# Nanobody design against a bacterial ArsR-type protein

An isoleucine in a loop, with a tryptophan beside it, marks the site where the starting nanobody meets its target, a bacterial HTH arsR-type domain-containing protein. All structures and binding effects here are computed, not measured.

Target sequence: MNYDEMAVILKALADPKRLKIIDLLTGGSLCACELLKHFDFTQPTLSHHMKILEKAGVVMVTKKGIWHHYQLTEDFIRQFLDSQMQLFGISKLSTVR

Starting nanobody: EVKLVESGGGLVQPGGSLRLSCAASGFTSTTNAVGWYRQTPGKQRDLVADIDEGGKITYGDSVKGRFTISRDNTKNTVYLQMNSLKPEDTAVYYCARADDEDDLYLIYWGQGTQVTVSS

Here is the predicted structure of the unmutated complex.
Amino acid sequence: MNYDEMAVILKALADPKRLKIIDLLTGGSLCACELLKHFDFTQPTLSHHMKILEKAGVVMVTKKGIWHHYQLTEDFIRQFLDSQMQLFGISKLSTVR
Amino acid sequence: EVKLVESGGGLVQPGGSLRLSCAASGFTSTTNAVGWYRQTPGKQRDLVADIDEGGKITYGDSVKGRFTISRDNTKNTVYLQMNSLKPEDTAVYYCARADDEDDLYLIYWGQGTQVTVSS
């Protein structure tokens, strides 16, 4: 993962609302309707945040009827975490995970 | 300016029929996902029927076999034919249309039309 790719992901993560969205998705796929219940903002605002996460590769989107459903991209997130450890010069600790 | 206008609601006896219409204006695509939802006081909006971007139709379990969703792209209008109506179908019915433009995925809602099924 090059510096440009890492910067896009880091920018996408640098928002408290988007971090909360990620946390909610650790339990599995959720529709936009379910996500909205956890926030005070509107569906267009959610769509904006999810577009940022999708373009960064953090979430993937499935369309079912009029609703988008979102889930975390597990393999991509693992690659990103490995890249962060390498960036900081930290050895991988395979026995911890 | 996008707009959704519902019509066709009203009072009907059990076993009767109604046809809801949803006229859309201001949308640039005719293949947007569309649907009908309904809501009773104190409850969430429930799926009645939808048509996705590929034309696949899905019905809510409680209306399957009684309701039919259809679309006329030349009139930019979505219909809900409701047959064999029951008191449990009493609700405000909302038309919804998705618009996948540039930077945002937006869902537009009509104002709702009341359907009351009562003897």

Numbering is sequential along each chain and follows no antibody scheme. The isoleucine, target I66, lies in a strand-and-loop segment with K63, G65, W67 and H68, while target Q43, P44, S47, H48 and K51 form a helical patch. Each variant is built from and compared with the reference, the best design so far.

1. Binder E53 in CDR2 forms a salt bridge with target K63. I107 in CDR3 rests against target Q43, I66 and W67, its backbone hydrogen-bonding to Q43. What does E53D+I107W do? Prediction: Affinity decreases sharply in silico. No reliable pose emerges. Tryptophan may be too bulky or aspartate too short, but their effects are not separated.

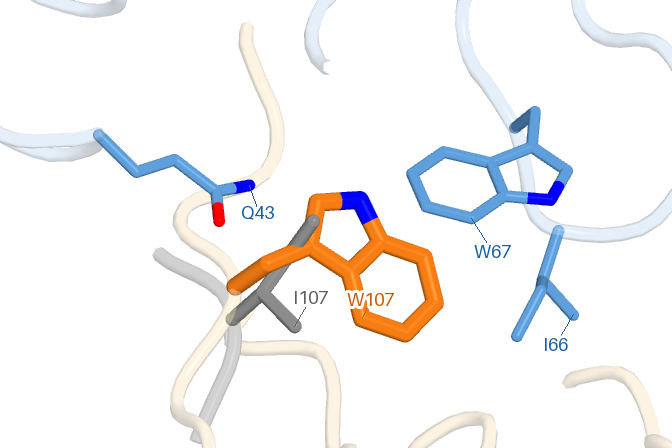
I107W with target Q43, I66 and W67; close-ups show the old side chain in gray, the new in orange and target residues in blue. Dashes in these pictures mark polar contacts in a single prediction; the text follows the consensus of the predictions, so the two can differ.

2. Binder V34 in CDR1 grazes target I66. Y105 in CDR3 lies against target I66 and H68, hydrogen-bonds to the I66 backbone, and bonds through its own backbone to target Q43 and S47. How does V34F+Y105T fare? Prediction: It greatly underperforms in silico. The complex cannot be placed confidently, perhaps because threonine lacks tyrosine's reach, though F34 may also disturb the fold.

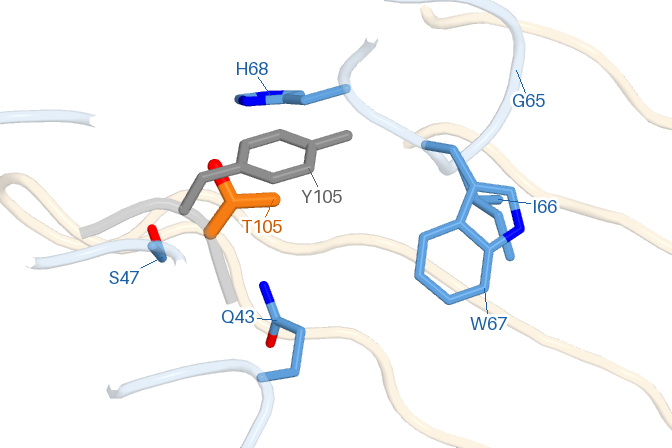
Y105T with target Q43, S47, G65, I66, W67 and H68.

3. In CDR3, D100 pairs with target K63 and L106 sits on target P44. What follows from D100E+L106I? Prediction: Modelled affinity increases, and this variant becomes the reference. E100 forms salt bridges with both target K51 and K63, and I106 stays on P44. Binder D103 gains packing against target K51, while L104 loses it against target S47. Glutamate's extra reach plausibly helps, although neither mutation is tested alone.

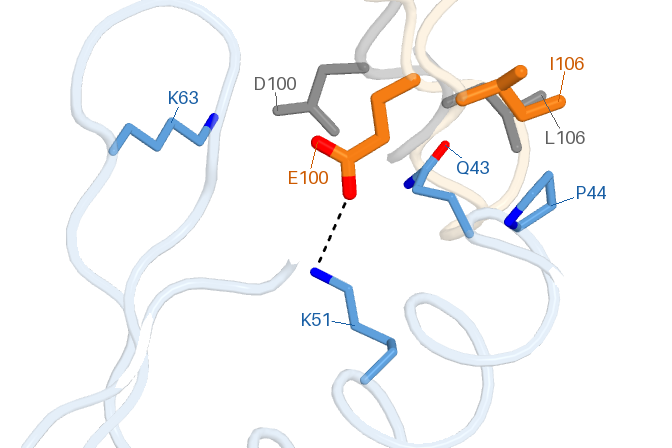
D100E+L106I with target Q43, P44, K51 and K63.

4. Binder A33 in CDR1 contacts target I66, while D103 in CDR3 leans on target K51 and pairs with target K55. What is the effect of A33V+D103S? Prediction: Computed binding is much weaker. With no dependable pose, crowding at I66 and the lost charge both remain possible causes.

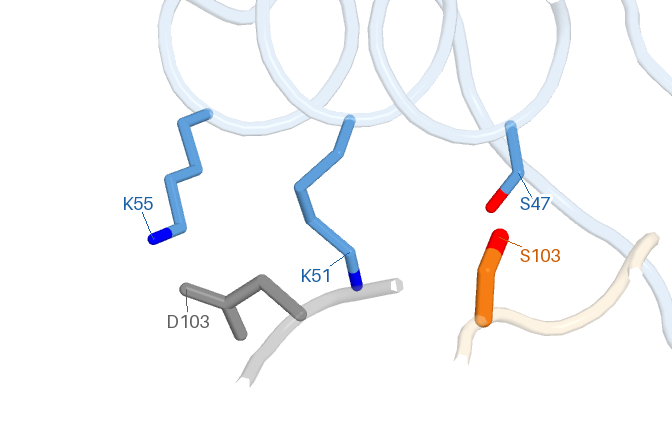
D103S overlaid on the reference pose, with target S47, K51 and K55.

5. Binder G35 (CDR1) and D52 (CDR2) brush target I66 and G65, respectively. E100 bridges target K51 and K63, and I106 covers target P44. How does G35L+D52G+E100L+I106L compare? Prediction: Expected affinity is far lower. No clear binding arrangement appears. Leucine cannot replace E100's salt bridges, but four simultaneous mutations obscure the cause.

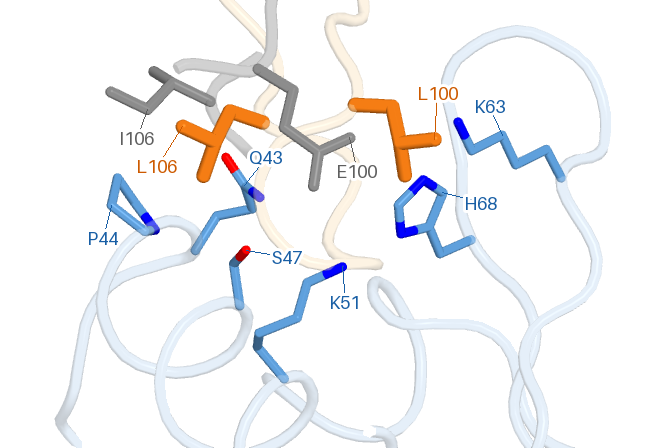
E100L+I106L overlaid on the reference pose, with target Q43, P44, S47, K51, K63 and H68.

6. Binder D103 engages target K51 and K55, and its neighbor L104 lies against target P44 and H48. What happens with D103N+L104I? Prediction: The pair is predicted to diminish binding. Both positions keep their packing, but N103 has no salt bridge to K55, and binder E100 loses its bridge to target K63. Reduced charge pairing is a likely reason.

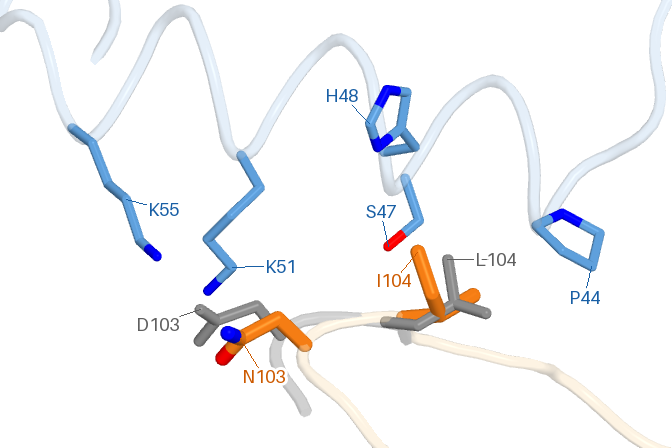
D103N+L104I with target P44, S47, H48, K51 and K55.

7. Binder D50 in CDR2 lightly contacts target G65 and I66, and A96 in CDR3 just reaches I66. What does D50S+A96L bring? Prediction: Modelled affinity decreases steeply. There is no trustworthy pose, and such faint original contacts do not explain the loss.

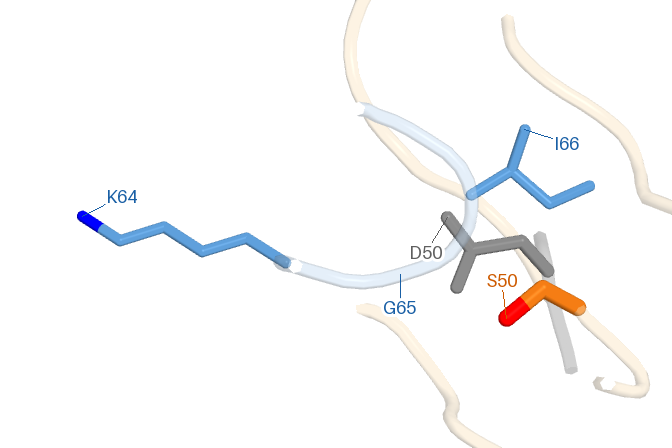
D50S with target K64, G65 and I66.

8. Binder V34 and A98 (CDR3) skim target I66, D102 (CDR3) has no steady partner, and L104 rests on target P44 and H48. How does V34A+A98G+D102E+L104E perform? Prediction: It outperforms the reference in silico and replaces it. A34 and G98 still skim I66. E102 lies loosely by target K51 and K55, and E104 by target P44, S47, H48 and K51. Binder D103 trades packing on K51 for a backbone hydrogen bond to H48. A more acidic, flexible loop may suit this lysine-bearing helix, but no single mutation can be credited.

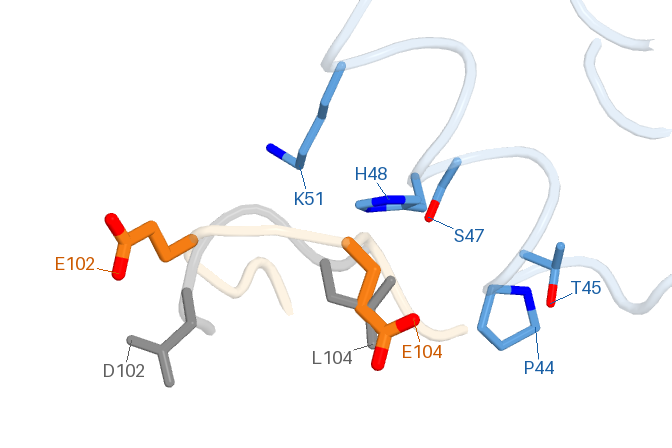
D102E+L104E with target P44, T45, S47, H48 and K51.

9. Binder D52 grazes target G65, while I107 fits against target Q43, I66 and W67. What results from D52L+I107L? Prediction: Binding is computed to be far weaker. The nanobody finds no convincing placement. Isoleucine's branching may matter at 107, although D52L could also be responsible.

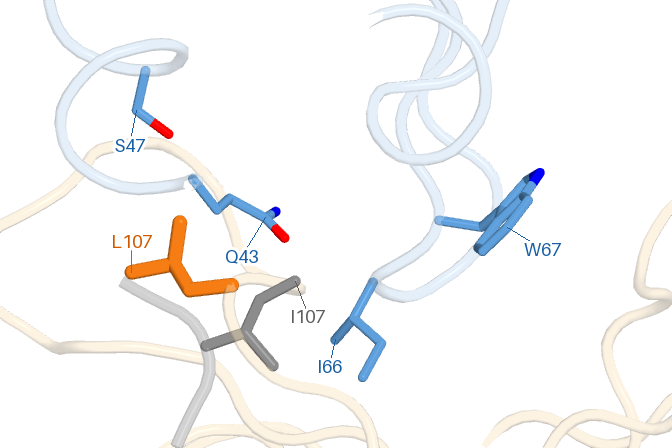
I107L with target Q43, S47, I66 and W67.

10. Binder K56 in CDR2 makes no lasting contact, and E104 only brushes the target helix. Where does K56E+E104I land? Prediction: Computed affinity is about the same, so the reference stays. E56 forms a salt bridge with target K64, and I104 settles on target P44 and H48. Binder Y37, D52 and D103 gain packing against target W67, K64 and K51, respectively. Two losses may offset this: D103's backbone bond to H48 and binder D50's packing against target G65.

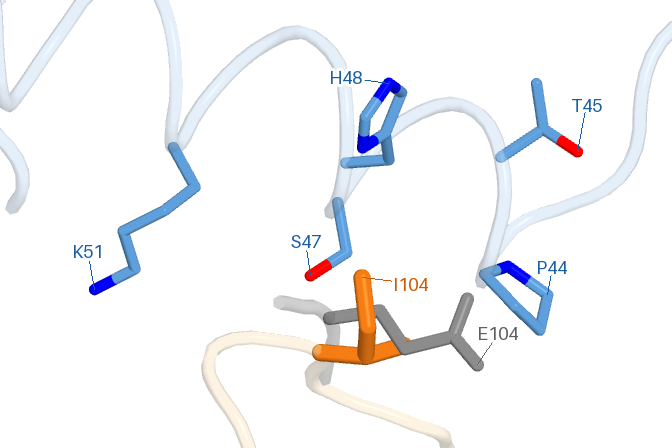
E104I with target P44, T45, S47, H48 and K51.

11. Binder Y105 links target Q43 and S47 to target I66 and H68, while I106 touches target P44. What comes of Y105L+I106V? Prediction: The variant underperforms by a wide margin in silico. Its pose is unresolved. Leucine, like threonine earlier, lacks the aromatic ring and far-reaching hydroxyl, which suggests tyrosine matters, though each variant carries a second mutation.

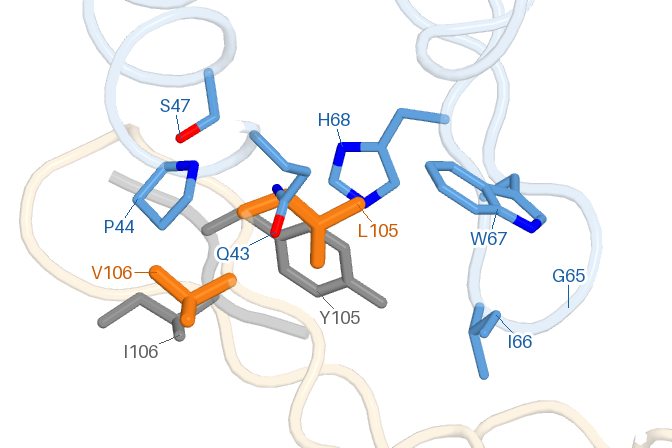
Y105L+I106V overlaid on the reference pose, with target Q43, P44, S47, I66 and H68 among the residues drawn.

12. Binder A33 sits against target I66, and E102 lightly touches target K51 and K55. How does A33I+E102V affect binding? Prediction: Modelled affinity is much lower. No reliable complex forms. Together with variant 4, this suggests little room at position 33, although both variants also remove an acid.

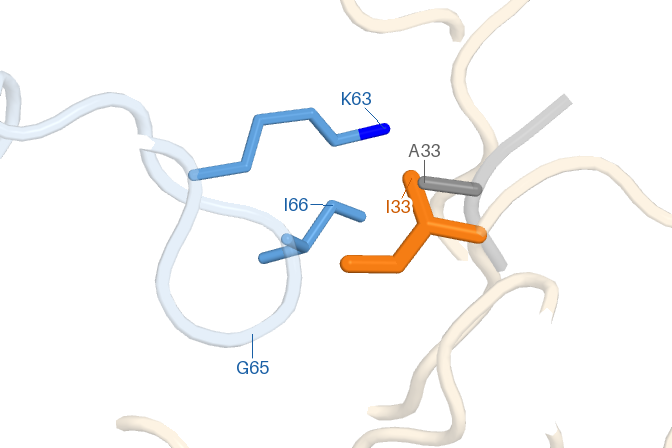
A33I with target K63, G65 and I66.

13. Binder A34 grazes target I66, and E104 skims target P44, S47, H48 and K51. What about A34V+E104D? Prediction: The combination is predicted to diminish binding greatly. V34 still grazes I66 and D104 presses on H48, but binder D103 loses its backbone bond to that histidine. The shorter acid or the larger valine may shift CDR3.

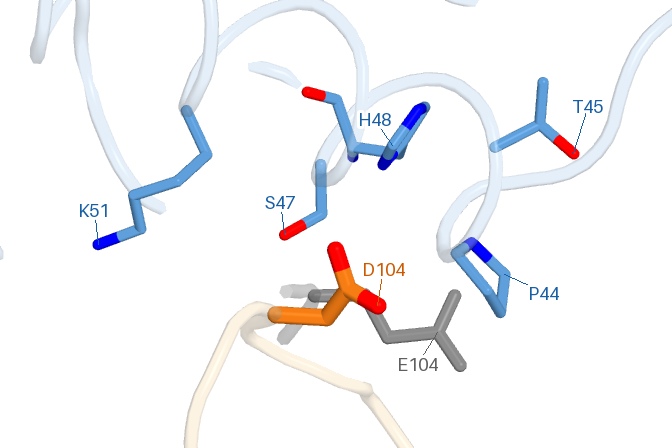
E104D with target P44, T45, S47, H48 and K51.

14. Binder A34 and G98 brush target I66, E100 pairs with target K51 and K63, and E102 grazes target K51 and K55. How does A34V+G98S+E100D+E102D do? Prediction: Expected binding is weaker. V34 still brushes I66, and S98 packs against it. D100 keeps K63 and hydrogen-bonds to target H68 but loses K51. D102 has no steady contact, and binder D50 stops packing against target G65. The shorter acids may reach the lysines less well, though the other mutations could contribute.

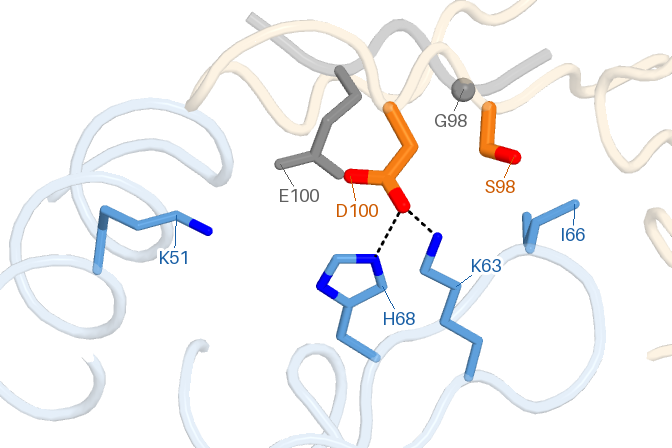
G98S+E100D with target K51, K63, I66 and H68.

15. Binder D99 in CDR3 has no persistent target contact. What does D99E do? Prediction: It is predicted to boost binding, and the variant becomes the reference. E99 has no steady partner either, so contacts do not explain the gain.

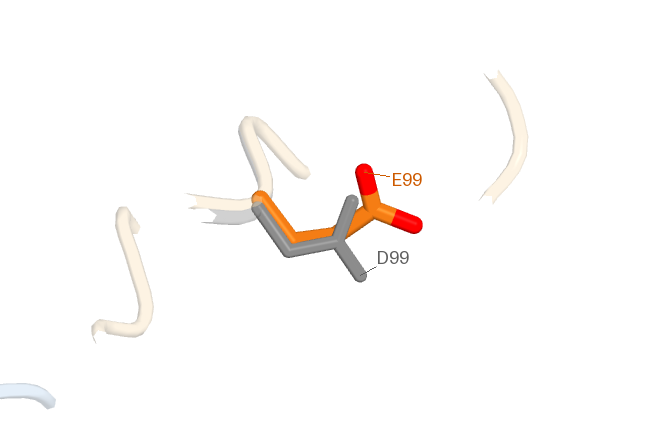
D99E, with no target residue near enough to draw.

16. Binder G35 just reaches target I66, and I107 contacts target Q43, I66 and W67, with a backbone bond to Q43. How does G35A+I107P turn out? Prediction: Computed affinity decreases greatly. No credible pose is found. Proline restricts the backbone and lacks an amide hydrogen, which could disrupt the Q43 bond, while A35 may add crowding.

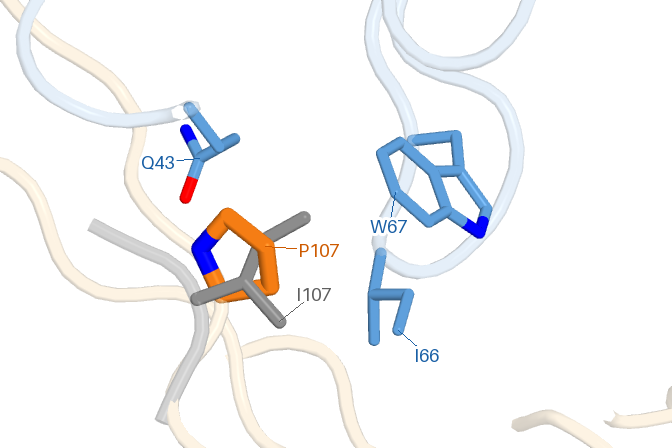
I107P overlaid on the reference pose, with target Q43, I66 and W67.

The best design overall is variant 15, carrying V34A+A98G+D99E+D100E+D102E+L104E+L106I. Its predicted affinity is far higher than the starting nanobody's, and its interface is modelled with moderate confidence.

Final nanobody: EVKLVESGGGLVQPGGSLRLSCAASGFTSTTNAAGWYRQTPGKQRDLVADIDEGGKITYGDSVKGRFTISRDNTKNTVYLQMNSLKPEDTAVYYCARGEEEEDEYIIYWGQGTQVTVSS

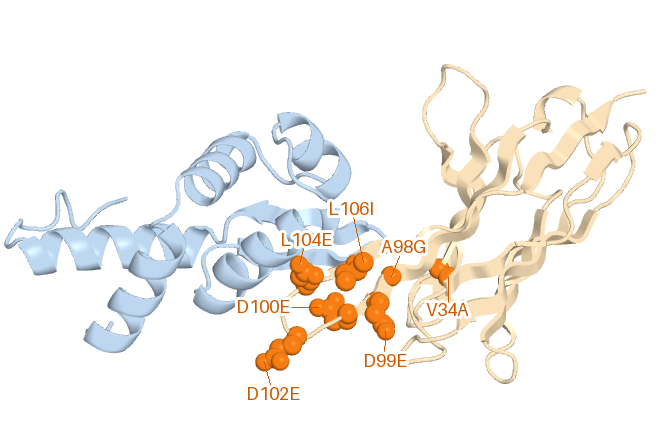
The final complex, with the target pale blue, the binder pale orange and side chains that differ from the start as orange spheres.

The predictions favor a binder that surrounds target I66 with A33, Y105, I107 and framework residues Y37 and W109. Tyrosine at 105 and isoleucine at 107 also tie CDR3 to the target helix through backbone hydrogen bonds. Binder Y37 bonds to target W67, hydrophobic I106 covers target P44, and D50 rests on target G65.

Near the target's lysines, they favor an acidic CDR3, with glutamates at 99, 100, 102 and 104 and aspartate at 103. In the final model, E100 pairs with target K51 and D103's backbone bonds to target H48. Isoleucine at 104 is tolerated alongside K56E.

The cautions all come from combined mutations, so they are tentative. The predictions favor keeping binder positions 33, 34, 35 and 96 small, and argue against replacing Y105 or I107, neutralizing 100 or 103, or shortening the CDR3 glutamates.